User: The target is a muconolactone isomerase domain-containing protein from Phaeodactylibacter.

Target sequence: MIEFDLPQTFDEEFMALIPKQRYIINTMLADGRVKAYSLSMDRSKLWAIMTGTSEFEVMENIAQLPLSEYMSPNISELMFHNTSDAVMQFSLN

Starting minibinder: RRRYALSPPVRDLFIAFLFQPDDGPDYLDDFEERLERVGARLAADGDDDDAAEEARASRRMVRILAKGDRDFRAEIA

Here is the predicted structure of the unmutated complex.
Amino acid sequence: MIEFDLPQTFDEEFMALIPKQRYIINTMLADGRVKAYSLSMDRSKLWAIMTGTSEFEVMENIAQLPLSEYMSPNISELMFHNTSDAVMQFSLN
Amino acid sequence: RRRYALSPPVRDLFIAFLFQPDDGPDYLDDFEERLERVGARLAADGDDDDAAEEARASRRMVRILAKGDRDFRAEIA
């Protein structure tokens, strides 16, 4: 899971990249590199569930986002991610 | 050019727009209308000089966003 700290101020370059950012993150959602994302009500944070074979691969995918330099990611590796659409199963090995 | 020191409601609108799913082919027009409503509300609450400057900045920001959208769509076409 990645927690992004979102900027309080931004410039014209940020605004010009918003359409590209929306396209790329939607592409990652469609191909499964992003499983889910959520925005806080105060717009200070975004949380994303991303897939990858390593933290390095996840960091590379984050770097592809046009606005990655405006956001500060904190990565936490997950043992599992369960959703309300699935029968709950625990594998704690 | 200088970075924008946006009022909190305008910043919140841009951040929400950044991460919202596509709303259809008119999403930039819908965003412009929402930004104009926020700007009008701020004009009613703020100093007249600050409100006029924010309105001009908001219009420029929409033009920047629309240009970025056109340029990117042309690139991937």

Reply: All structures and binding effects discussed here are predicted by computation, not measured.

User: The first design makes R1S, D47G and M61Y in the binder. Arg1 and Asp47 have no steady target contact, while Met61 lies against target Met15. How does it fare?

Reply: It ranks better than the start and becomes the incumbent. Ser1 hydrogen-bonds to target Asp11, Tyr61 stays on Met15, and Gly47 makes no contact. The new bond may help, though no substitution is isolated.

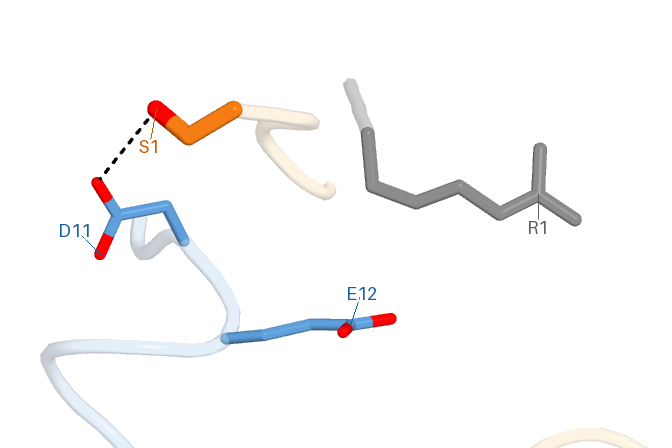
R1S near target Asp11 and Glu12, with the old side chain gray, the new one orange and target residues blue. Each close-up shows one of several predicted models, with close polar atoms joined by dashes; only those that persist from model to model count as bonds in the text.

User: What about R2P, D12N and R60H? Arg2 grazes target residues 10 to 12, Asp12 rests on target Arg43, and Arg60 forms a salt bridge with target Glu12.

Reply: Predicted binding is stronger, so all three carry forward. Pro2 brushes Asp11, Asn12 stays on Arg43, and His60 hydrogen-bonds to Glu12. These contacts do not explain the gain.

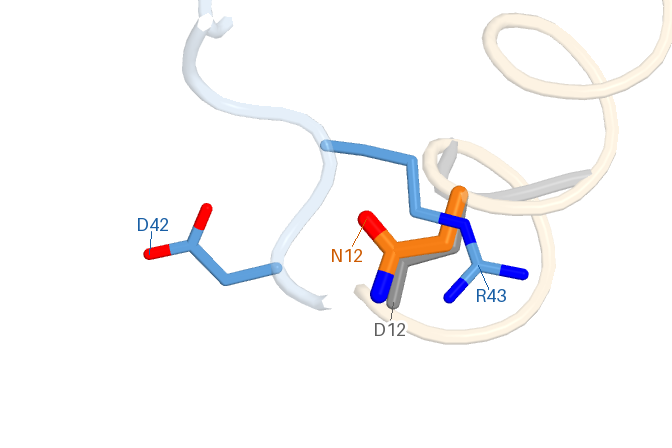
D12N beside target Asp42 and Arg43.

User: Next come F19L and Y27M. Phe19 nestles among target Leu6, Ile25, Leu39 and Leu46, its backbone bonding to Tyr37. Tyr27 leans on target Arg22.

Reply: This design ranks far worse, and the incumbent stays. No reliable binding arrangement emerges, so new contacts cannot be read. Either aromatic ring may be needed for the fit.

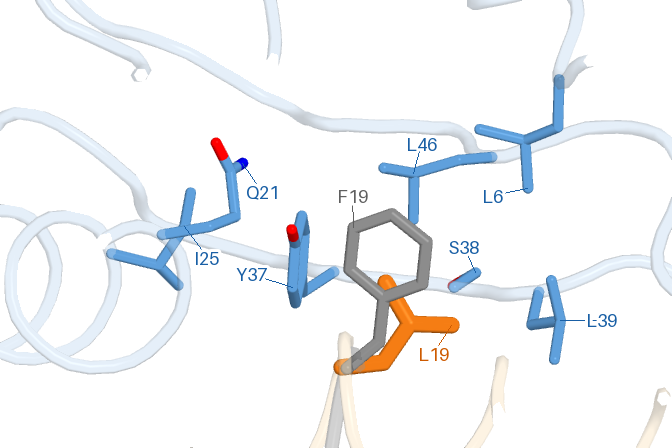
F19L among target Leu6, Ile25, Tyr37, Leu39 and Leu46.

User: And Y4V, L65I and G68A? Tyr4 pairs backbone to backbone with target Phe10. In the third helix, Leu65 contacts target Ile18 and Pro19, and Gly68 skims Ala16 and Pro19.

Reply: The combination is predicted to be strongly beneficial and becomes the incumbent. Val4 keeps the backbone bond, Ile65 additionally reaches Met15, and Ala68 settles against Ala16 and Pro19. Binder Ser1 also bonds to the backbone of target Glu12. Snugger nonpolar packing is a plausible cause, and alanine favors a helix more than glycine does.

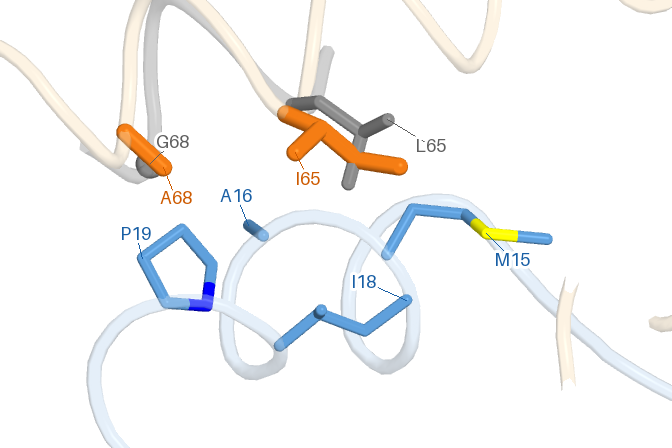
L65I and G68A facing target Met15, Ala16, Ile18 and Pro19.

User: What do A5R and H60R do? Ala5 only brushes target Gln8 and Thr9, and His60 hydrogen-bonds to target Glu12.

Reply: The design is superior by the score, and both are kept. Arg60 restores the salt bridge, while Arg5 remains peripheral. Charge pairing may help, but an earlier design improved while giving up that bridge, so its worth is uncertain.

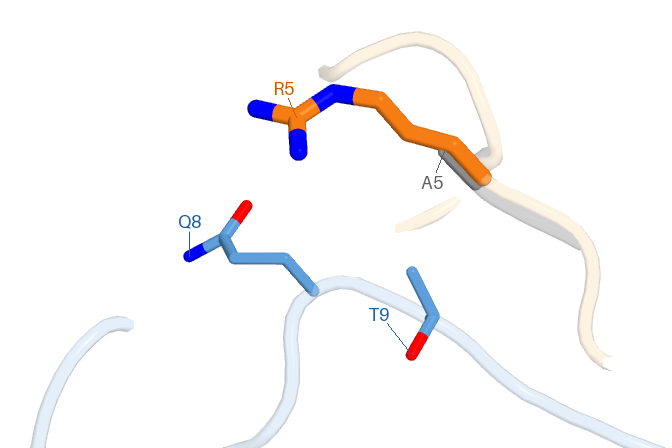
A5R near target Gln8 and Thr9.

User: Consider F14M, Q20L and I76V. Binder Phe14 touches target Met15, the Gln20 backbone bonds to target Arg22, and Ile76 meets target Tyr23.

Reply: This is expected to be a weaker binder and is dropped. Met14 and Leu20 preserve their contacts, but the shorter Val76 loses Tyr23. That lost packing may contribute, as may removing the ring at position 14.

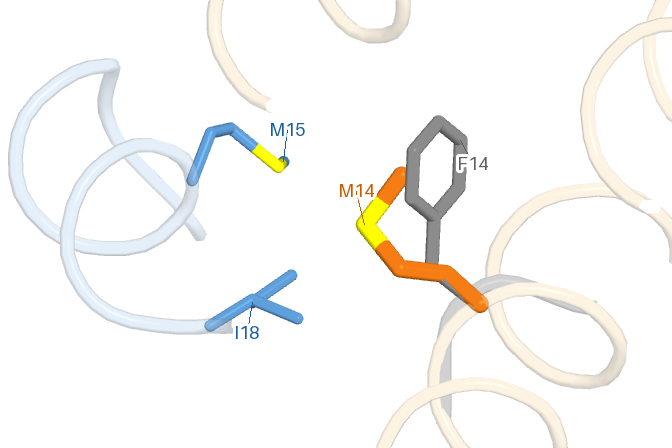
F14M beside target Met15 and Ile18.

User: How about V4A, R5L and R11N? Val4 bonds to target Phe10, and Arg5 grazes Gln8 and Thr9. Arg11 hydrogen-bonds to target Gln8 and the backbones of Pro7 and Arg43, and lies against Phe10.

Reply: Predicted binding is much weaker, so none is kept. Ala4 loses its backbone bond, Leu5 brushes Thr9, and Asn11 merely skims Phe10. Asparagine is probably too short to link two target loops as arginine does, though V4A may share the blame.

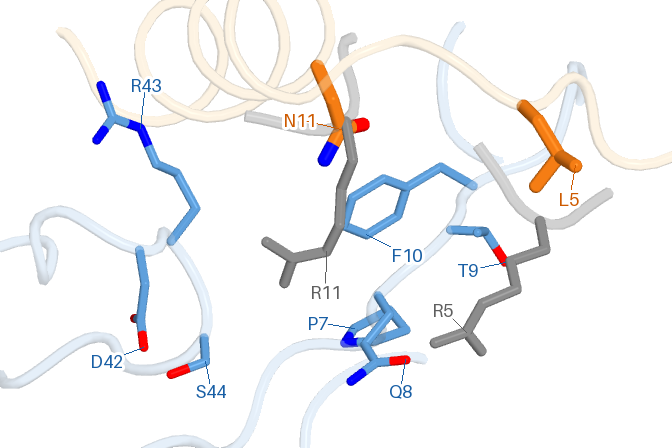
R11N and R5L near target Pro7, Gln8, Thr9, Phe10 and Arg43.

User: L28V and D49P alter the second and third helices, at positions with no steady target contact. What happens?

Reply: The design ranks better and takes over as incumbent. Neither new residue engages the target, but binder Leu6 gains a backbone bond with target Gln8. An indirect effect on the binder's shape is possible, although the contacts do not show how.

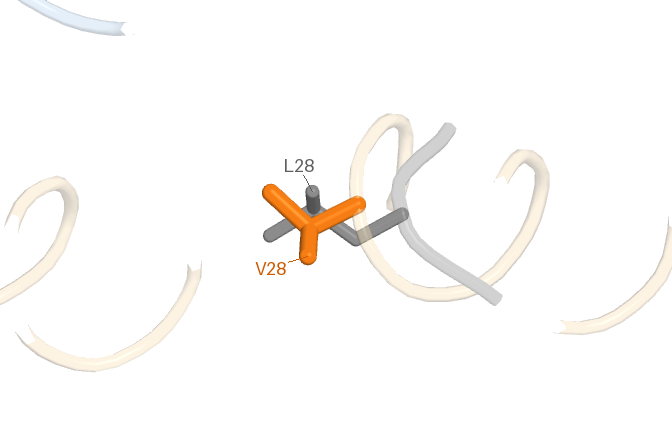
L28V, with no target residue close enough to be drawn.

User: And Q20S, D45A and A57V? Only Gln20 has a steady contact, its backbone bond to target Arg22.

Reply: Together they are predicted to be neutral, and the incumbent stands. Ser20 keeps the bond, which needs no particular side chain, and Ala45 and Val57 make no contact. Gains around target Thr9 and Phe10 may offset lost bonds to Gln8.

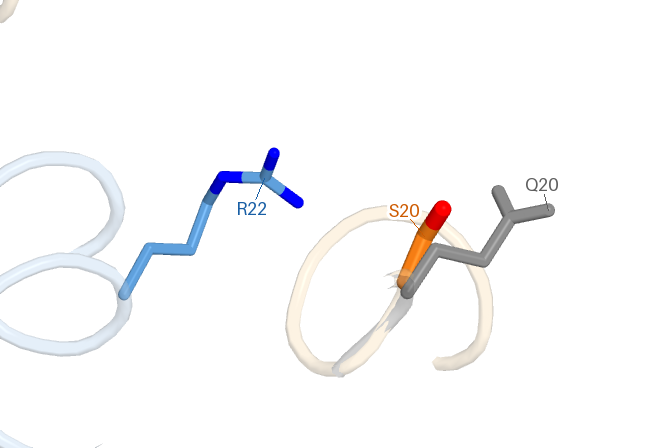
Q20S beside target Arg22.

User: What of V4Y, Q20L and D23L? Val4 and Gln20 use their backbones to bond to target Phe10 and Arg22. Asp23 forms a salt bridge with Arg22 and a hydrogen bond with target Asn26.

Reply: This one is inferior by the score and is set aside. Both backbone bonds survive and Leu20 reaches target Leu92, but Leu23 only grazes Arg22. Losing the acid's polar contacts is a likely cost.

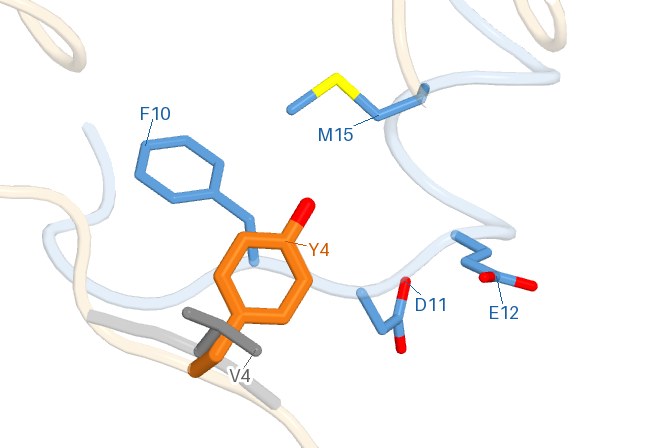
V4Y near target Phe10, Asp11, Glu12 and Met15.

User: Now take F14Q, I65M and A68G. Binder Phe14 sits on target Met15, Ile65 on Met15, Ile18 and Pro19, and Ala68 on Ala16 and Pro19.

Reply: The design ranks far worse and is discarded, with no dependable placement on the target. All three substitutions disturb the covering of one nonpolar patch, which may explain the result without singling any out.

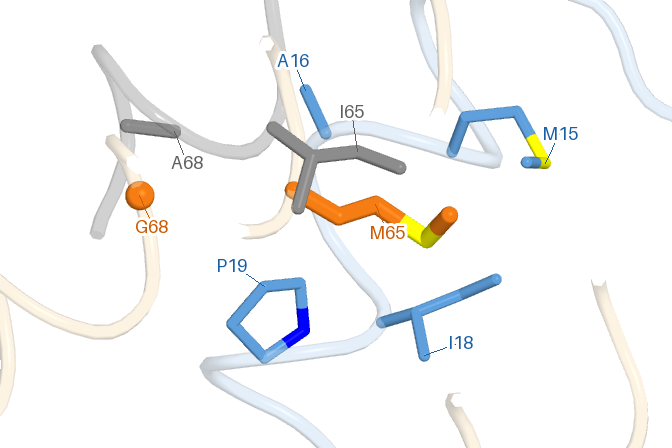
I65M and A68G opposite target Met15, Ala16, Ile18 and Pro19.

User: What about V4T, R11I and I65M? Val4 bonds to target Phe10, Arg11 links the loops bearing target Gln8 and Arg43, and Ile65 covers Met15, Ile18 and Pro19.

Reply: They are predicted to be strongly deleterious, leaving the incumbent in place. Thr4 loses its bond, Met65 loses Met15, and Ile11 retains only packing with Phe10. Isoleucine's side chain cannot hydrogen-bond, which again suggests that Arg11 matters, though position 4 also changes both times.

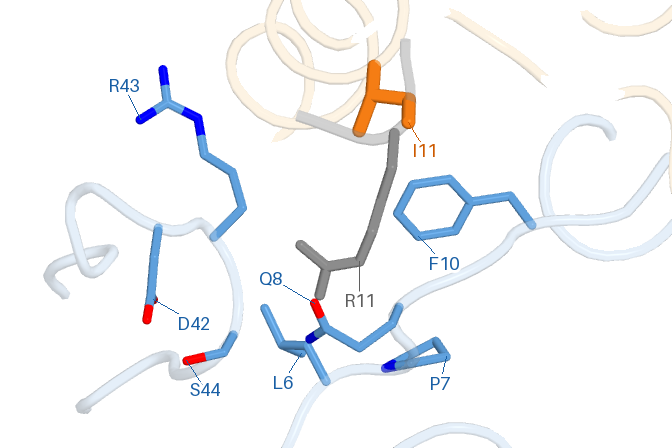
R11I among target Pro7, Gln8, Phe10 and Arg43.

User: How do D23L, Y61F and F72L compare? Asp23 bonds to target Arg22 and Asn26, Tyr61 rests on Met15, and Phe72 on Lys20 and Tyr23.

Reply: Predicted binding is weaker, so they are not adopted. Phe61 adds Asp11 and Glu12, Leu72 trades Lys20 for Pro19, and Leu23 touches Arg22 without bonding. Both designs with D23L fall behind, consistent with a preference for aspartate there.

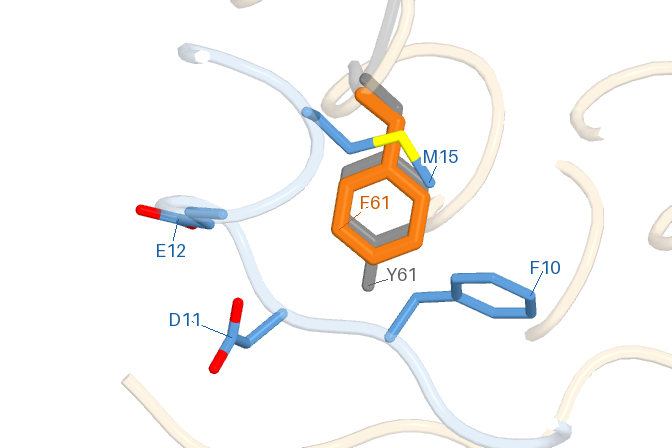
Y61F near target Phe10, Asp11, Glu12 and Met15.

User: And F19L with D69S? In the incumbent, Phe19 contacts target Leu6 and Leu46 and bonds through its backbone to Tyr37. Asp69 touches target Pro19.

Reply: Expect a much weaker binder; the incumbent holds. Ser69 still touches Pro19. Leu19 meets Tyr37, Leu39 and Leu46 but loses Leu6 and the backbone bond. With both F19L designs falling so far, this pocket probably needs the larger, flat ring.

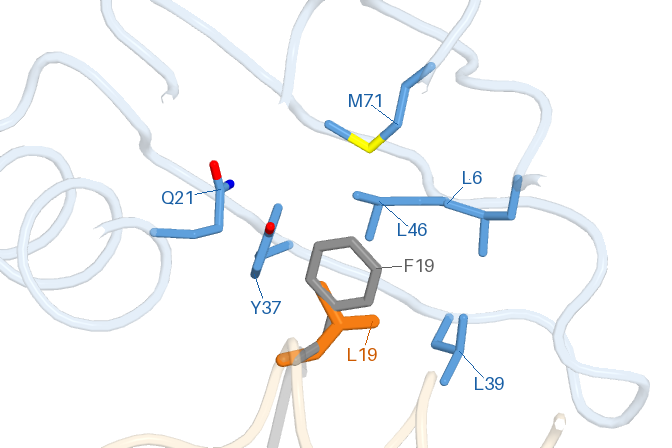
F19L among target Leu6, Tyr37, Leu39 and Leu46.

User: What follows from F17Q, Q20Y and D23E? Phe17 lies on target Ile18, the backbones of Phe17 and Gln20 bond to target Arg22, and Asp23 engages Arg22 and Asn26.

Reply: The design is far inferior by the score and is dropped. Gln17 keeps its bond but leaves Ile18, Tyr20 exchanges Arg22 for Leu92, and Glu23 has no steady contact. Negative charge alone seems insufficient at position 23, though the other losses may matter as much.

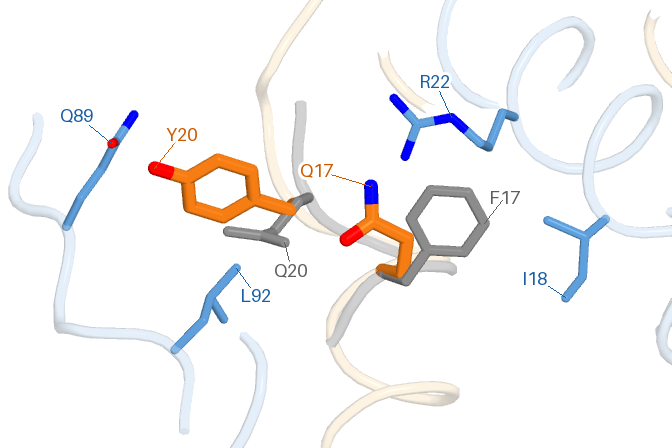
Q20Y and F17Q near target Ile18, Arg22, Gln89 and Leu92.

User: How about R5Q, F14L and I65D? Arg5 skims target Gln8 and Thr9, binder Phe14 touches target Met15, and Ile65 spans Met15, Ile18 and Pro19.

Reply: It ranks far worse, and the incumbent remains. Gln5 stays peripheral and Leu14 contacts Phe10 and Met15, but Asp65 keeps only Pro19. Placing a charge against a nonpolar patch is probably costly, since it sheds water without gaining a partner.

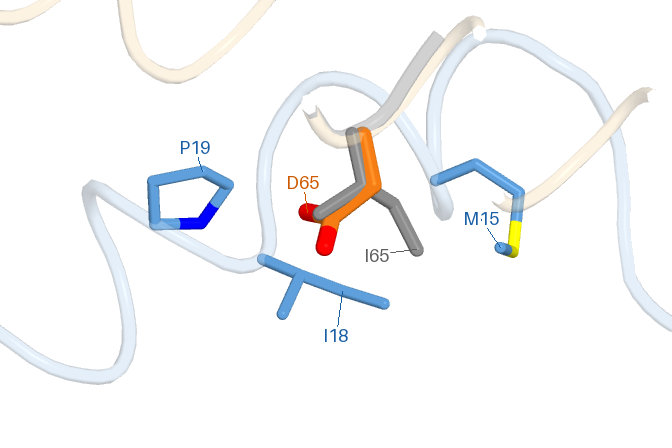
I65D facing target Met15, Ile18 and Pro19.

User: Which design is best overall, and what does this target want?

Reply: The incumbent formed by adding L28V and D49P is best. It ranks far better than the start, with a confidently predicted interface.

Final sequence: SPRVRLSPPVRNLFIAFLFQPDDGPDYVDDFEERLERVGARLAADGGDPDAAEEARASRRYVRIIAKADRDFRAEIA

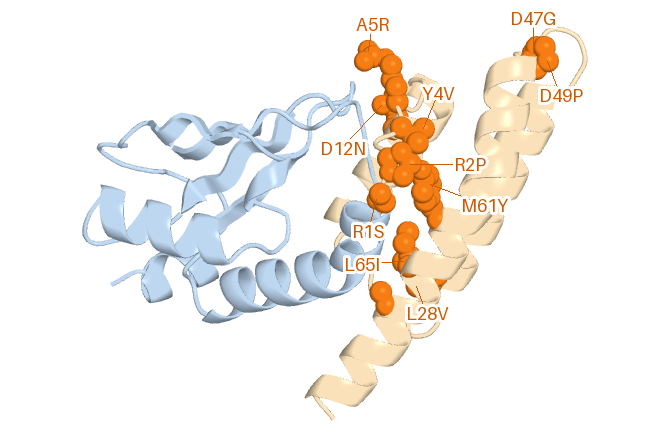
The final complex, with the target pale blue, the binder pale orange and side chains that differ from the start as orange spheres.

Because the substitutions come in groups, single-position lessons are inferences. The predictions favor a nonpolar core. Binder Phe19 fills the pocket at target Leu6 and Leu46, flanked by Ile15 and Leu18, while binder Phe14 and Phe17 meet target Met15 and Ile18. In the third helix, Tyr61, Ile64, Ile65 and Ala68 cover the patch from target Met15 to Pro19, and Phe72 and Ile76 contact target Tyr23.

Around that core, they favor precise polar contacts: long Arg11 reaching target Pro7, Gln8 and Arg43, short Asp23 facing target Arg22 and Asn26, and backbone bonds from binder Val4 and Leu6 to target Phe10 and Gln8. They disfavor replacing the phenylalanines, shortening Arg11, making position 23 longer or nonpolar, and putting methionine or a charge at position 65.